Side-chain swaps in an antibody Fv against the 14.7 kDa ribonuclease H-like protein

Target, the 14.7 kDa ribonuclease H-like protein: MSKIISYSDGASRGNPGKAAIGIVLVGENKKTLREHSQTIGIATNNQAEYRAIIKALELAQDYTDDVECFLDSELIVKQLNREYKTKNLKLRELQRVVRQKEETFIRVTYKHVRRINPFIQRADELANLALDAL

Starting Fv, with its heavy (HC) and light (LC) chains each numbered sequentially: VH: EVKLVESGGGLVKPGGSLKLSCAASGFSFIQYYMSWVRQTADKRLEWVASISQDGNTYYSGSVKGRFTISRDIARNILYLQMSSLRSEDTAMYYCARGGTGTKILDYWGQGTLVTVSA VL: DVVVTQTPLSLPVSLGDQASISCRSSQSLLNSNGVTRLEWYLQKPGQSPKLLIYKVSNRYSGVPDRFSGSGSGTDFTLKISRVEAEDLGVYYCFQSLTYPLTFGGGTKLEIK

Structure prediction before any mutation:
């Protein structure tokens, strides 16, 4: 199984507010393998980011057992990498779901990426298109 | 590059104690399930103990109550404190890295030999 | 405890032969997520064990495609389509579903 790169973004119009997620899965040659967008109801920004990761892992398991996940949220990356404790109860529950999804892979890693990355911009665009369609 | 180096093995009398160390590099130590596995002279492999990313510990029945797995995250060192050693504990002890969400052992060190004899 | 039983214990072959190793578990290795937790390791002479196959049939990175794993439930098989000299050593199956984690007894692949 080849390594797959996941870019995900959670968007919320209000904190909390109407929210959506966008995911881009990319292969070794930077070729887009899958795009996904979805509304998720009312959520905070951080909740939307976690829900985007959960969906990204669900989609990635069809392609790989080794996934590298990029997010624009340094907080969520540090929480998932166990550098920060997750004290918020709703985020802890979402994190528990992430850990359960990780079990289908041999390796899942999380890295922060800045908003200038074109794949993270596409994930953001997908999330906003889903919200705009409401 | 992933690297695991075991040390601390040696010759010890029954009832004695040893502390094994495994120095790890090339990965974020806290994110991985870490294990000790031993191999006896007849080439049989036996899982000994594991520590999860969250610090939960697990032991085989043959070592529970006598061995303690622990880690120093800041220094990237895995430990196995062995006490009340028996002749059947004689083996090559391997440090092994698990997955980030699985118990699959994808990298193994070269091992350190523990010999328990009168 | 889950017991995993390998056969044969010794498997003499000529280079280029097909080889087949069986692993049977005392209970199903399927977890609640639909993933079967059966692995294969190879220990070459003078080396530590190395991961060969995981999730029954998935080749680990760098493992040649002449290695294949199959099976389900409690019965599993590792096949080598054309044995090469670098394939010699001891093969172990491993269940990673439940504690205590357990290895099979090993199968020594050796030249006739």
């Amino acid at each position: 199984m080849s390594k797959i790169i996941s870019y995900s973004d959670g968007a919320s119009r209000g904190n909390p507010g109407k929210a959506a997620i966008g995911i881009v899965l990319v292969g070794e040659n930077k070729k887009t393998l899958r795009e996904h967008s979805q509304t998720i109801g009312i959520a905070t920004n951080n909740q939307a980011e976690y829900r985007a990761i959960i969906k990204a892992l669900e989609l990635a398991q069809d392609y790989t057992d080794d996934v590298e996940c990029f997010l624009d949220s340094e907080l969520i990356v540090k929480q998932l990498n166990r550098e920060y404790k997750t004290k918020n109860l709703k985020l802890r529950e979402l994190q528990r779901v992430v850990r359960q999804k990780e079990e289908t892979f041999i390796r899942v890693t999380y890295k922060h990426v800045r908003r200038i990355n074109p794949f993270i911009q596409r994930a953001d665009e997908l999330a906003n298109l889903a919200l705009d369609a409401l | 590059e992933v690297k695991l180096v075991e040390s601390g093995g040696g010759l010890v009398k029954p009832g004695g104690s040893l502390k094994l160390s495994c120095a790890a590099s090339g990965f974020s130590f806290i994110q991985y399930y870490m294990s000790w596995v031993r191999q006896t002279a007849d080439k049989r492999l036996e899982w000994v103990a594991s520590i999860s990313q969250d610090g939960n510990t697990y032991y085989s029945g043959s070592v529970k109550g006598r061995f303690t797995i622990s880690r120093d995250i800041a220094r990237n060192i895995l430990y196995l404190q062995m006490s009340s050693l028996r002749s059947e504990d004689t083996a090559m002890y391997y440090c092994a890295r698990g997955g980030t969400g699985t118990k699959i052992l994808d990298y193994w060190g070269q091992g350190t030999l523990v010999t328990v004899s009168a | 405890d889950v017991v995993v039983t390998q056969t044969p214990l010794s498997l003499p072959v000529s280079l280029g032969d097909q080889a087949s190793i069986s692993c049977r578990s005392s209970q199903s290795l399927l977890n609640s997520n639909g993933v079967t937790r059966l692995e294969w390791y190879l220990q070459k002479p003078g080396q530590s064990p190395k991961l060969l196959i995981y999730k029954v049939s998935n080749r680990y990175s760098g493992v040649p495609d002449r290695f294949s794993g199959s099976g389900s439930g409690t019965d599993f098989t590792l096949k080598i389509s054309r044995v090469e000299a670098e394939d010699l050593g001891v093969y172990y199956c491993f269940q990673s579903l439940t504690y205590p984690l357990t290895f099979g007894g090993g199968t020594k692949l050796e030249i006739k």

All structures and outcomes here were computed rather than measured, so they are plausible but untested predictions.

1. The swap LC R37Y, in CDR-L1, was far superior to the starting design by the score and became the running best. Both arginine and tyrosine hydrogen-bonded to the backbone of target E103, so perhaps a rigid, neutral ring supplied that bond more cheaply than a flexible cation. Elsewhere, HC Q31 shifted its hydrogen bonding to target R82 and the N81 backbone, while LC N33 and LC N58 lost their bonds to the target.

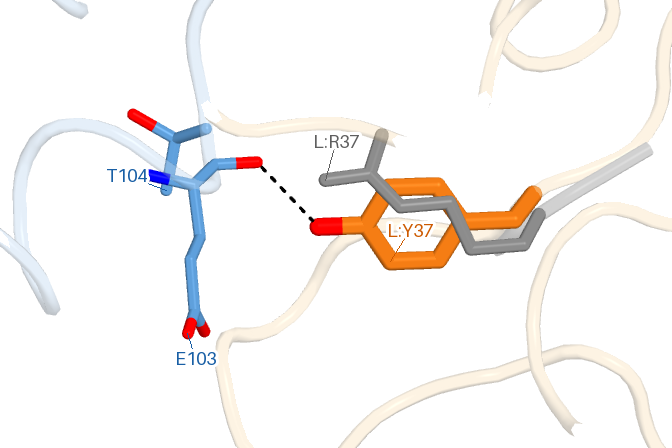
LC R37Y beside target E103 and T104, with the old side chain gray, the new one orange and target residues blue. The close-ups each come from a single predicted structure, whose polar contacts are dashed; only those that persist from model to model count as bonds in the text.

2. HC Q31K, in CDR-H1, was predicted to be deleterious and was dropped. Lysine still lay against target N81 but lost glutamine's hydrogen bonds to that residue's backbone and to target R82. A positive charge near the arginine was probably unwelcome too.

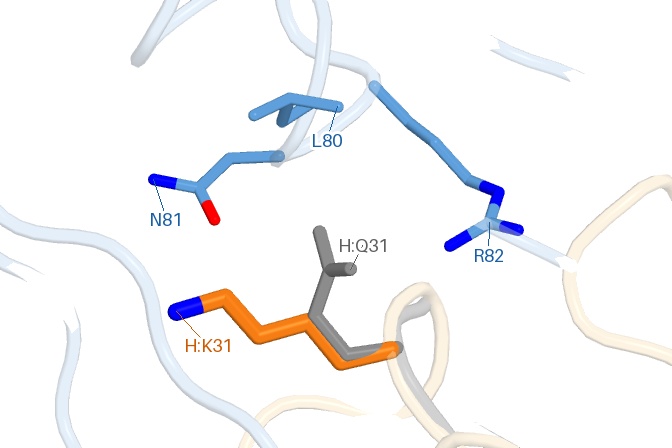
HC Q31K with target L80, N81 and R82.

3. Combining HC Y32N in CDR-H1 with HC T100S and HC G101A in CDR-H3 made binding less likely, by the model. Asparagine traded the ring's packing against target R107 for a hydrogen bond, and serine kept threonine's hydrogen bonds but also stopped packing there. Alanine added contact with target E102 and E103. Thinner packing around the arginine may have outweighed the gains, though no swap was isolated, and none was kept.

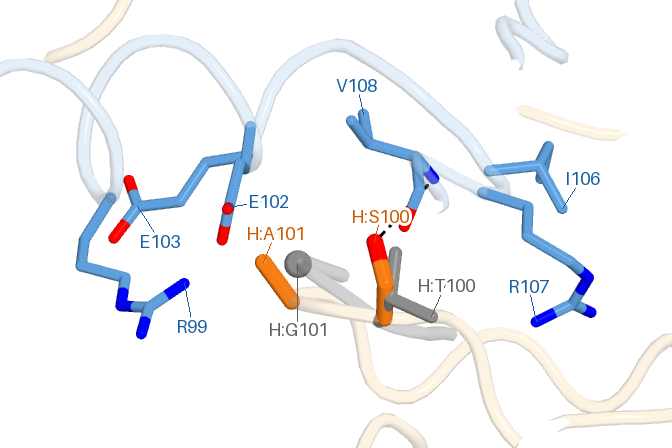
HC T100S and HC G101A near target E102, E103 and I106 to V108.

4. The candidate with HC T100V, LC Y37F and, in CDR-L2, LC Y60S was far inferior by the score and was discarded. The model could not place it reliably. Valine and phenylalanine lacked the hydroxyls that had bonded to the backbones of target V108 and E103, whereas LC Y60 had only grazed target R107. Those hydroxyls were plausible suspects, but the effects could not be separated.

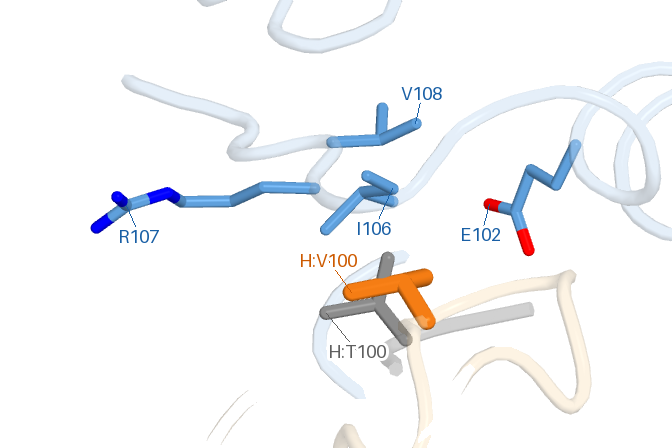
HC T100V with target E102, I106, R107 and V108.

5. With HC T102I, in CDR-H3, the Fv was more likely to bind, by the model, and this became the running best. Threonine had rested against target E103; isoleucine lay along target T104, F105 and I106 and formed a main-chain hydrogen bond with F105. The larger nonpolar side chain probably seated the loop better on this partly hydrophobic stretch. LC N58 regained its bond to target D65, although HC Q31 lost its hold on target N81 and R82.

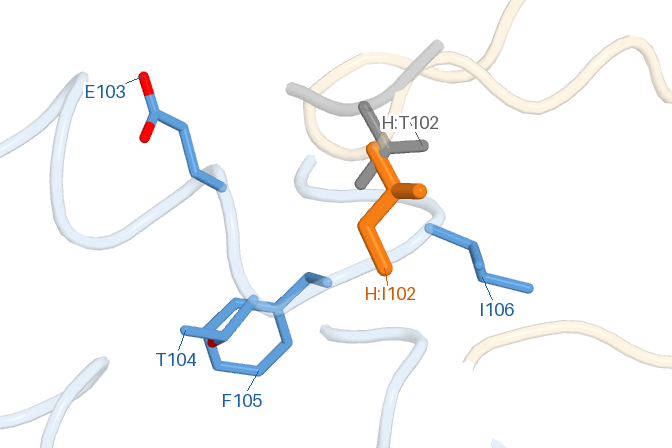
HC T102I beside target E103, T104, F105 and I106.

6. Together, HC G99R and HC T100S in CDR-H3 and LC Y54K in the framework were predicted to be strongly deleterious, and were set aside. No dependable complex emerged. Arginine may not have fitted where glycine had skimmed target I106, and lysine replaced a ring that had bonded to target D65 and leaned on both residues. The blame could not be apportioned.

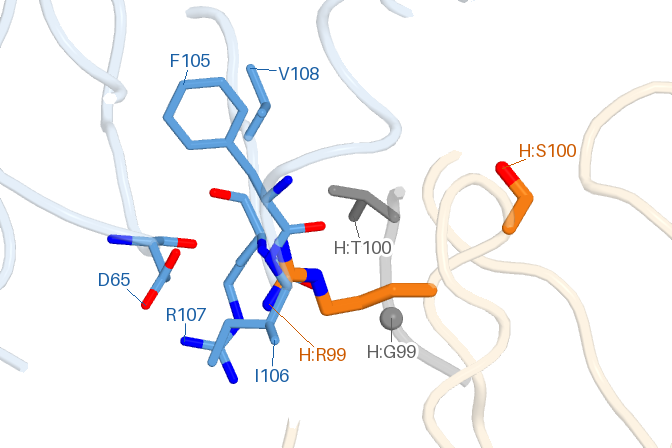
HC T100S and HC G99R laid onto the earlier design's pose, near target D65 and F105 to V108.

7. HC I102A was inferior to the running best by the score, so isoleucine stayed. Alanine preserved the main-chain bond to target F105 but gave up the packing along target T104, F105 and I106. This suggested that isoleucine's side chain had contributed something beyond the backbone pairing.

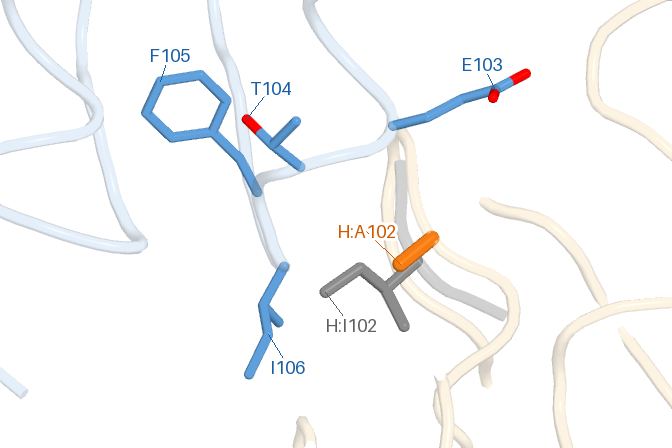
HC I102A with target E103 to I106.

8. The CDR-H2 swap HC D54S left the Fv much less likely to bind, by the model, and was rejected. Aspartate had formed a salt bridge with target R82, which the neutral serine hardly reached. With no other contact lost, that charge pair appeared to be a major anchor.

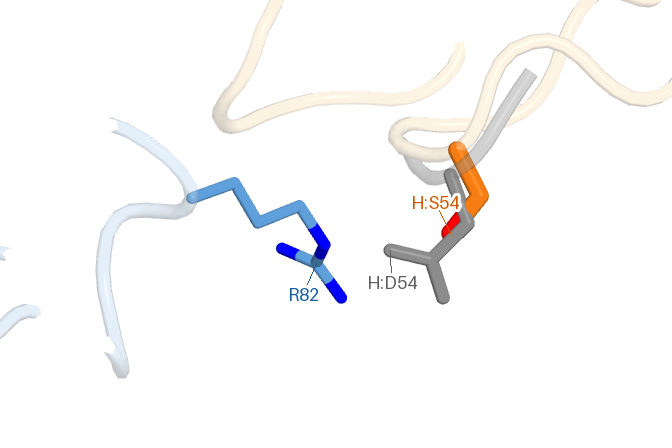
HC D54S beside target R82.

9. HC I104L, in CDR-H3, was predicted to be neutral, and the running best stood. Leucine sat against target I106 as isoleucine had. This hydrophobic contact seemed indifferent to where the side chain branched.

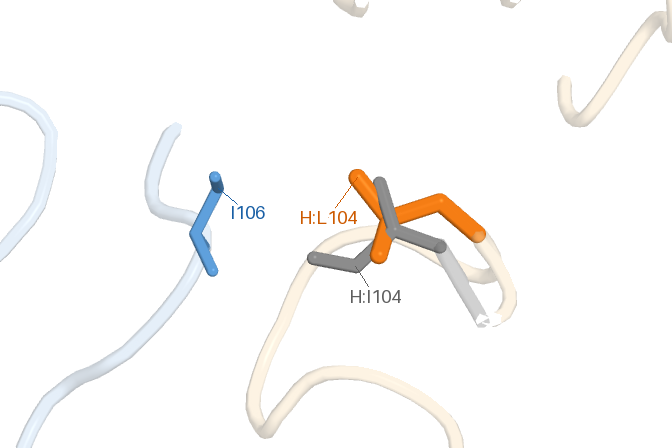
HC I104L beside target I106.

10. A candidate carrying HC Q31S, HC D54Y and HC G101D, one in each heavy-chain CDR, was far inferior by the score and went no further. Its position on the target was uncertain. Losing the salt bridge to target R82 was a likely cause, given candidate 8. HC Q31 and HC G101 had made only glancing contacts, though an aspartate replacing that glycine might also have been repelled by target E102 and E103.

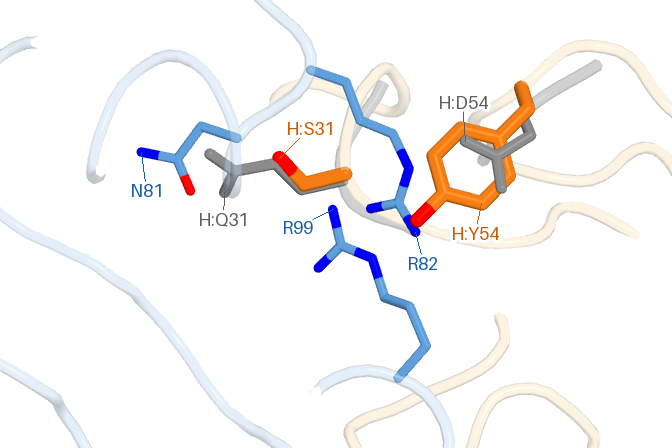
HC D54Y and HC Q31S laid onto the earlier design's pose, with target N81, R82 and R99.

11. On its own, HC T100E was predicted to be strongly deleterious, and threonine was retained. The main-chain bond to target I106 survived, but the packing against target R107 and the bond to the V108 backbone disappeared. Glutamate formed no salt bridge with the arginine in return. This site, at the start of a target strand, apparently preferred a compact hydroxyl-bearing residue to a complementary charge.

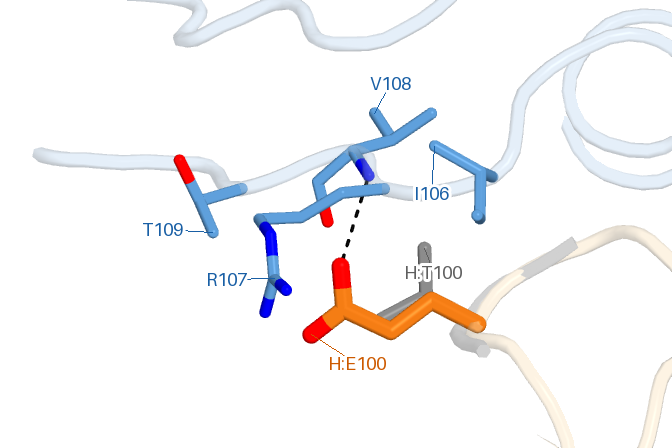
HC T100E with target I106, R107, V108 and T109.

12. HC I102S, joined by LC N58R in CDR-L2 and LC Y99P in CDR-L3, was superior by the score, and all three entered the running best. Serine gave up isoleucine's packing but hydrogen-bonded to the backbone of target F105. Arginine replaced a hydrogen bond to target D65 with a salt bridge and packing, while neither residue at LC 99 touched the target consistently. HC Q31 also re-engaged target N81 and R82, and HC Y32 settled against target R107. The new charge pair was an attractive explanation, but no candidate tested it alone.

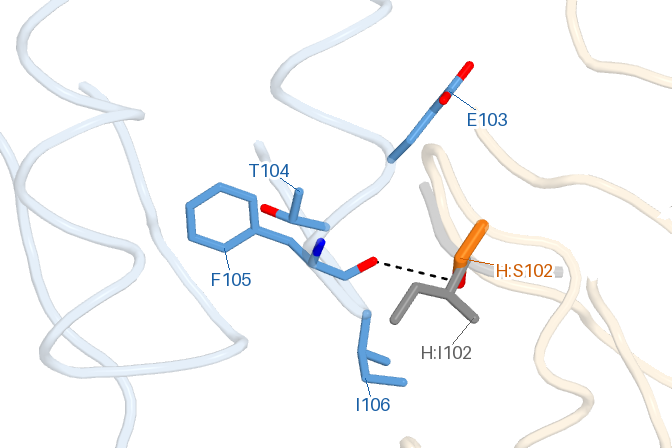
HC I102S beside target E103 to I106.

13. By the model, LC V35P in CDR-L1 made binding less likely, so valine stayed. Both residues rested against target T104, and the candidate even gained packing elsewhere, so the contacts did not explain the result. Proline may have strained the loop.

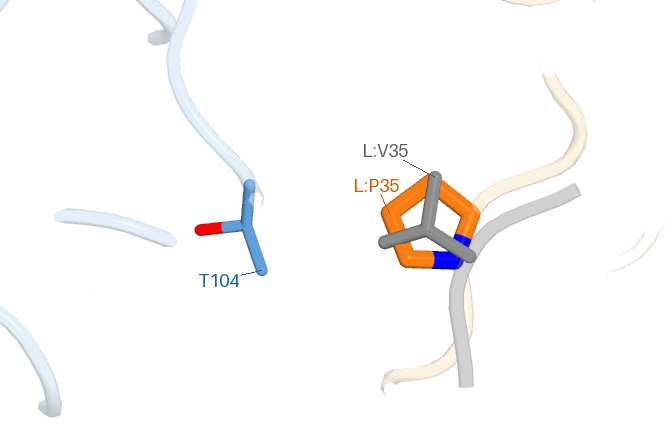
LC V35P beside target T104.

14. LC Y37L was inferior by the score and was not adopted. Leucine lost tyrosine's bond to the backbone of target E103 and found no lasting contact of its own. New hydrogen bonds from LC S32 and LC N33 to target Q100 apparently did not compensate, suggesting that the position needed a donor with sufficient reach.

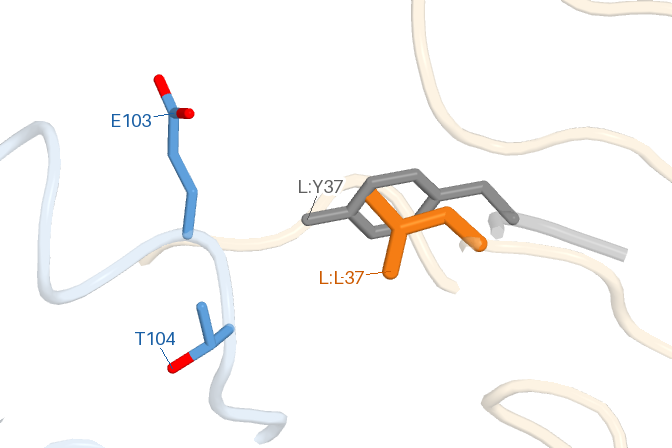
LC Y37L with target E103 and T104.

15. With HC T100Q, HC I104Y and LC Y54I together, the Fv was far less likely to bind, by the model, and the running best was unchanged. There was no trustworthy arrangement to inspect. All three original residues had contacted target I106, so its surroundings were altered from several sides. Glutamine may have repeated glutamate's problem at HC 100, though the other swaps could have contributed.

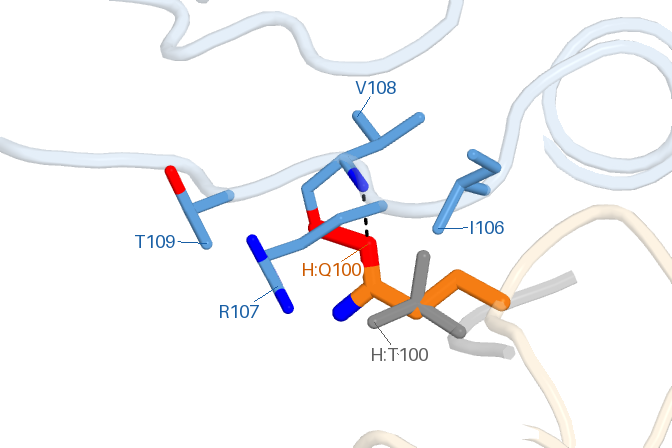
HC T100Q with target I106 to T109.

16. The framework swap LC Y54L was about level with the running best by the score and was not carried forward. Leucine kept the packing against target D65 and I106 but lost the hydrogen bond to D65. The hydroxyl therefore seemed dispensable, perhaps because LC K55 and LC R58 already paired with that aspartate.

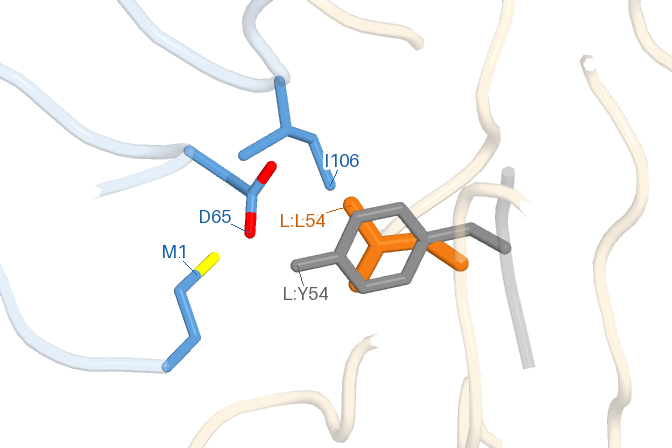
LC Y54L with target M1, D65 and I106.

17. HC S102R was predicted to be strongly deleterious, and serine was kept. Arginine lay against target F105 but lost serine's bond to its backbone, and HC Q31 lost its bond to target R82. A long, charged side chain probably prevented the close approach that serine and isoleucine had allowed.

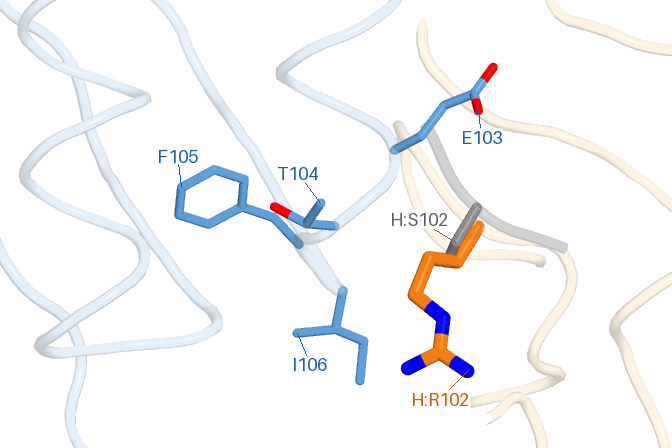
HC S102R beside target E103 to I106.

The best design overall was candidate 12, far superior to the start by the score. It carried HC T102S (reached through isoleucine), LC R37Y, LC N58R and LC Y99P, and its interface was modelled with confidence.

Its sequence: VH: EVKLVESGGGLVKPGGSLKLSCAASGFSFIQYYMSWVRQTADKRLEWVASISQDGNTYYSGSVKGRFTISRDIARNILYLQMSSLRSEDTAMYYCARGGTGSKILDYWGQGTLVTVSA VL: DVVVTQTPLSLPVSLGDQASISCRSSQSLLNSNGVTYLEWYLQKPGQSPKLLIYKVSRRYSGVPDRFSGSGSGTDFTLKISRVEAEDLGVYYCFQSLTPPLTFGGGTKLEIK

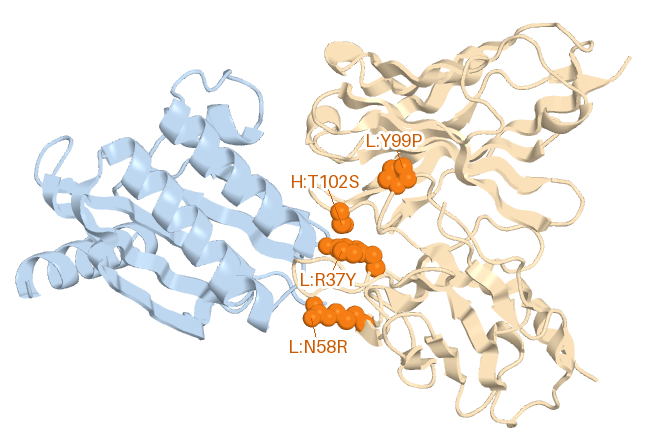
The whole final complex, with the target pale blue, the binder pale orange and side chains that differ from the start as orange spheres.

The predictions favored a binder that hydrogen-bonded to the target's exposed backbone from E103 to V108. That meant tyrosine at LC 37, threonine at HC 100, and an uncharged residue at HC 102 that bonded to target F105: isoleucine with its added packing, or serine alongside its companion swaps. Charge pairs flanked this stretch, most clearly HC D54 with target R82, while LC K55 and LC R58 met target D65 and the untested HC D106 met target R107. Around target I106, nonpolar packing seemed sufficient, with leucine tolerated at HC 104 or LC 54.

The predictions disfavored removing the acid at HC 54 and placing lysine at HC 31, glutamate at HC 100, arginine or alanine at HC 102, leucine at LC 37 or proline at LC 35. Above all, they favored keeping the bonds to the target's backbone over introducing a charge merely because an opposite one lay nearby.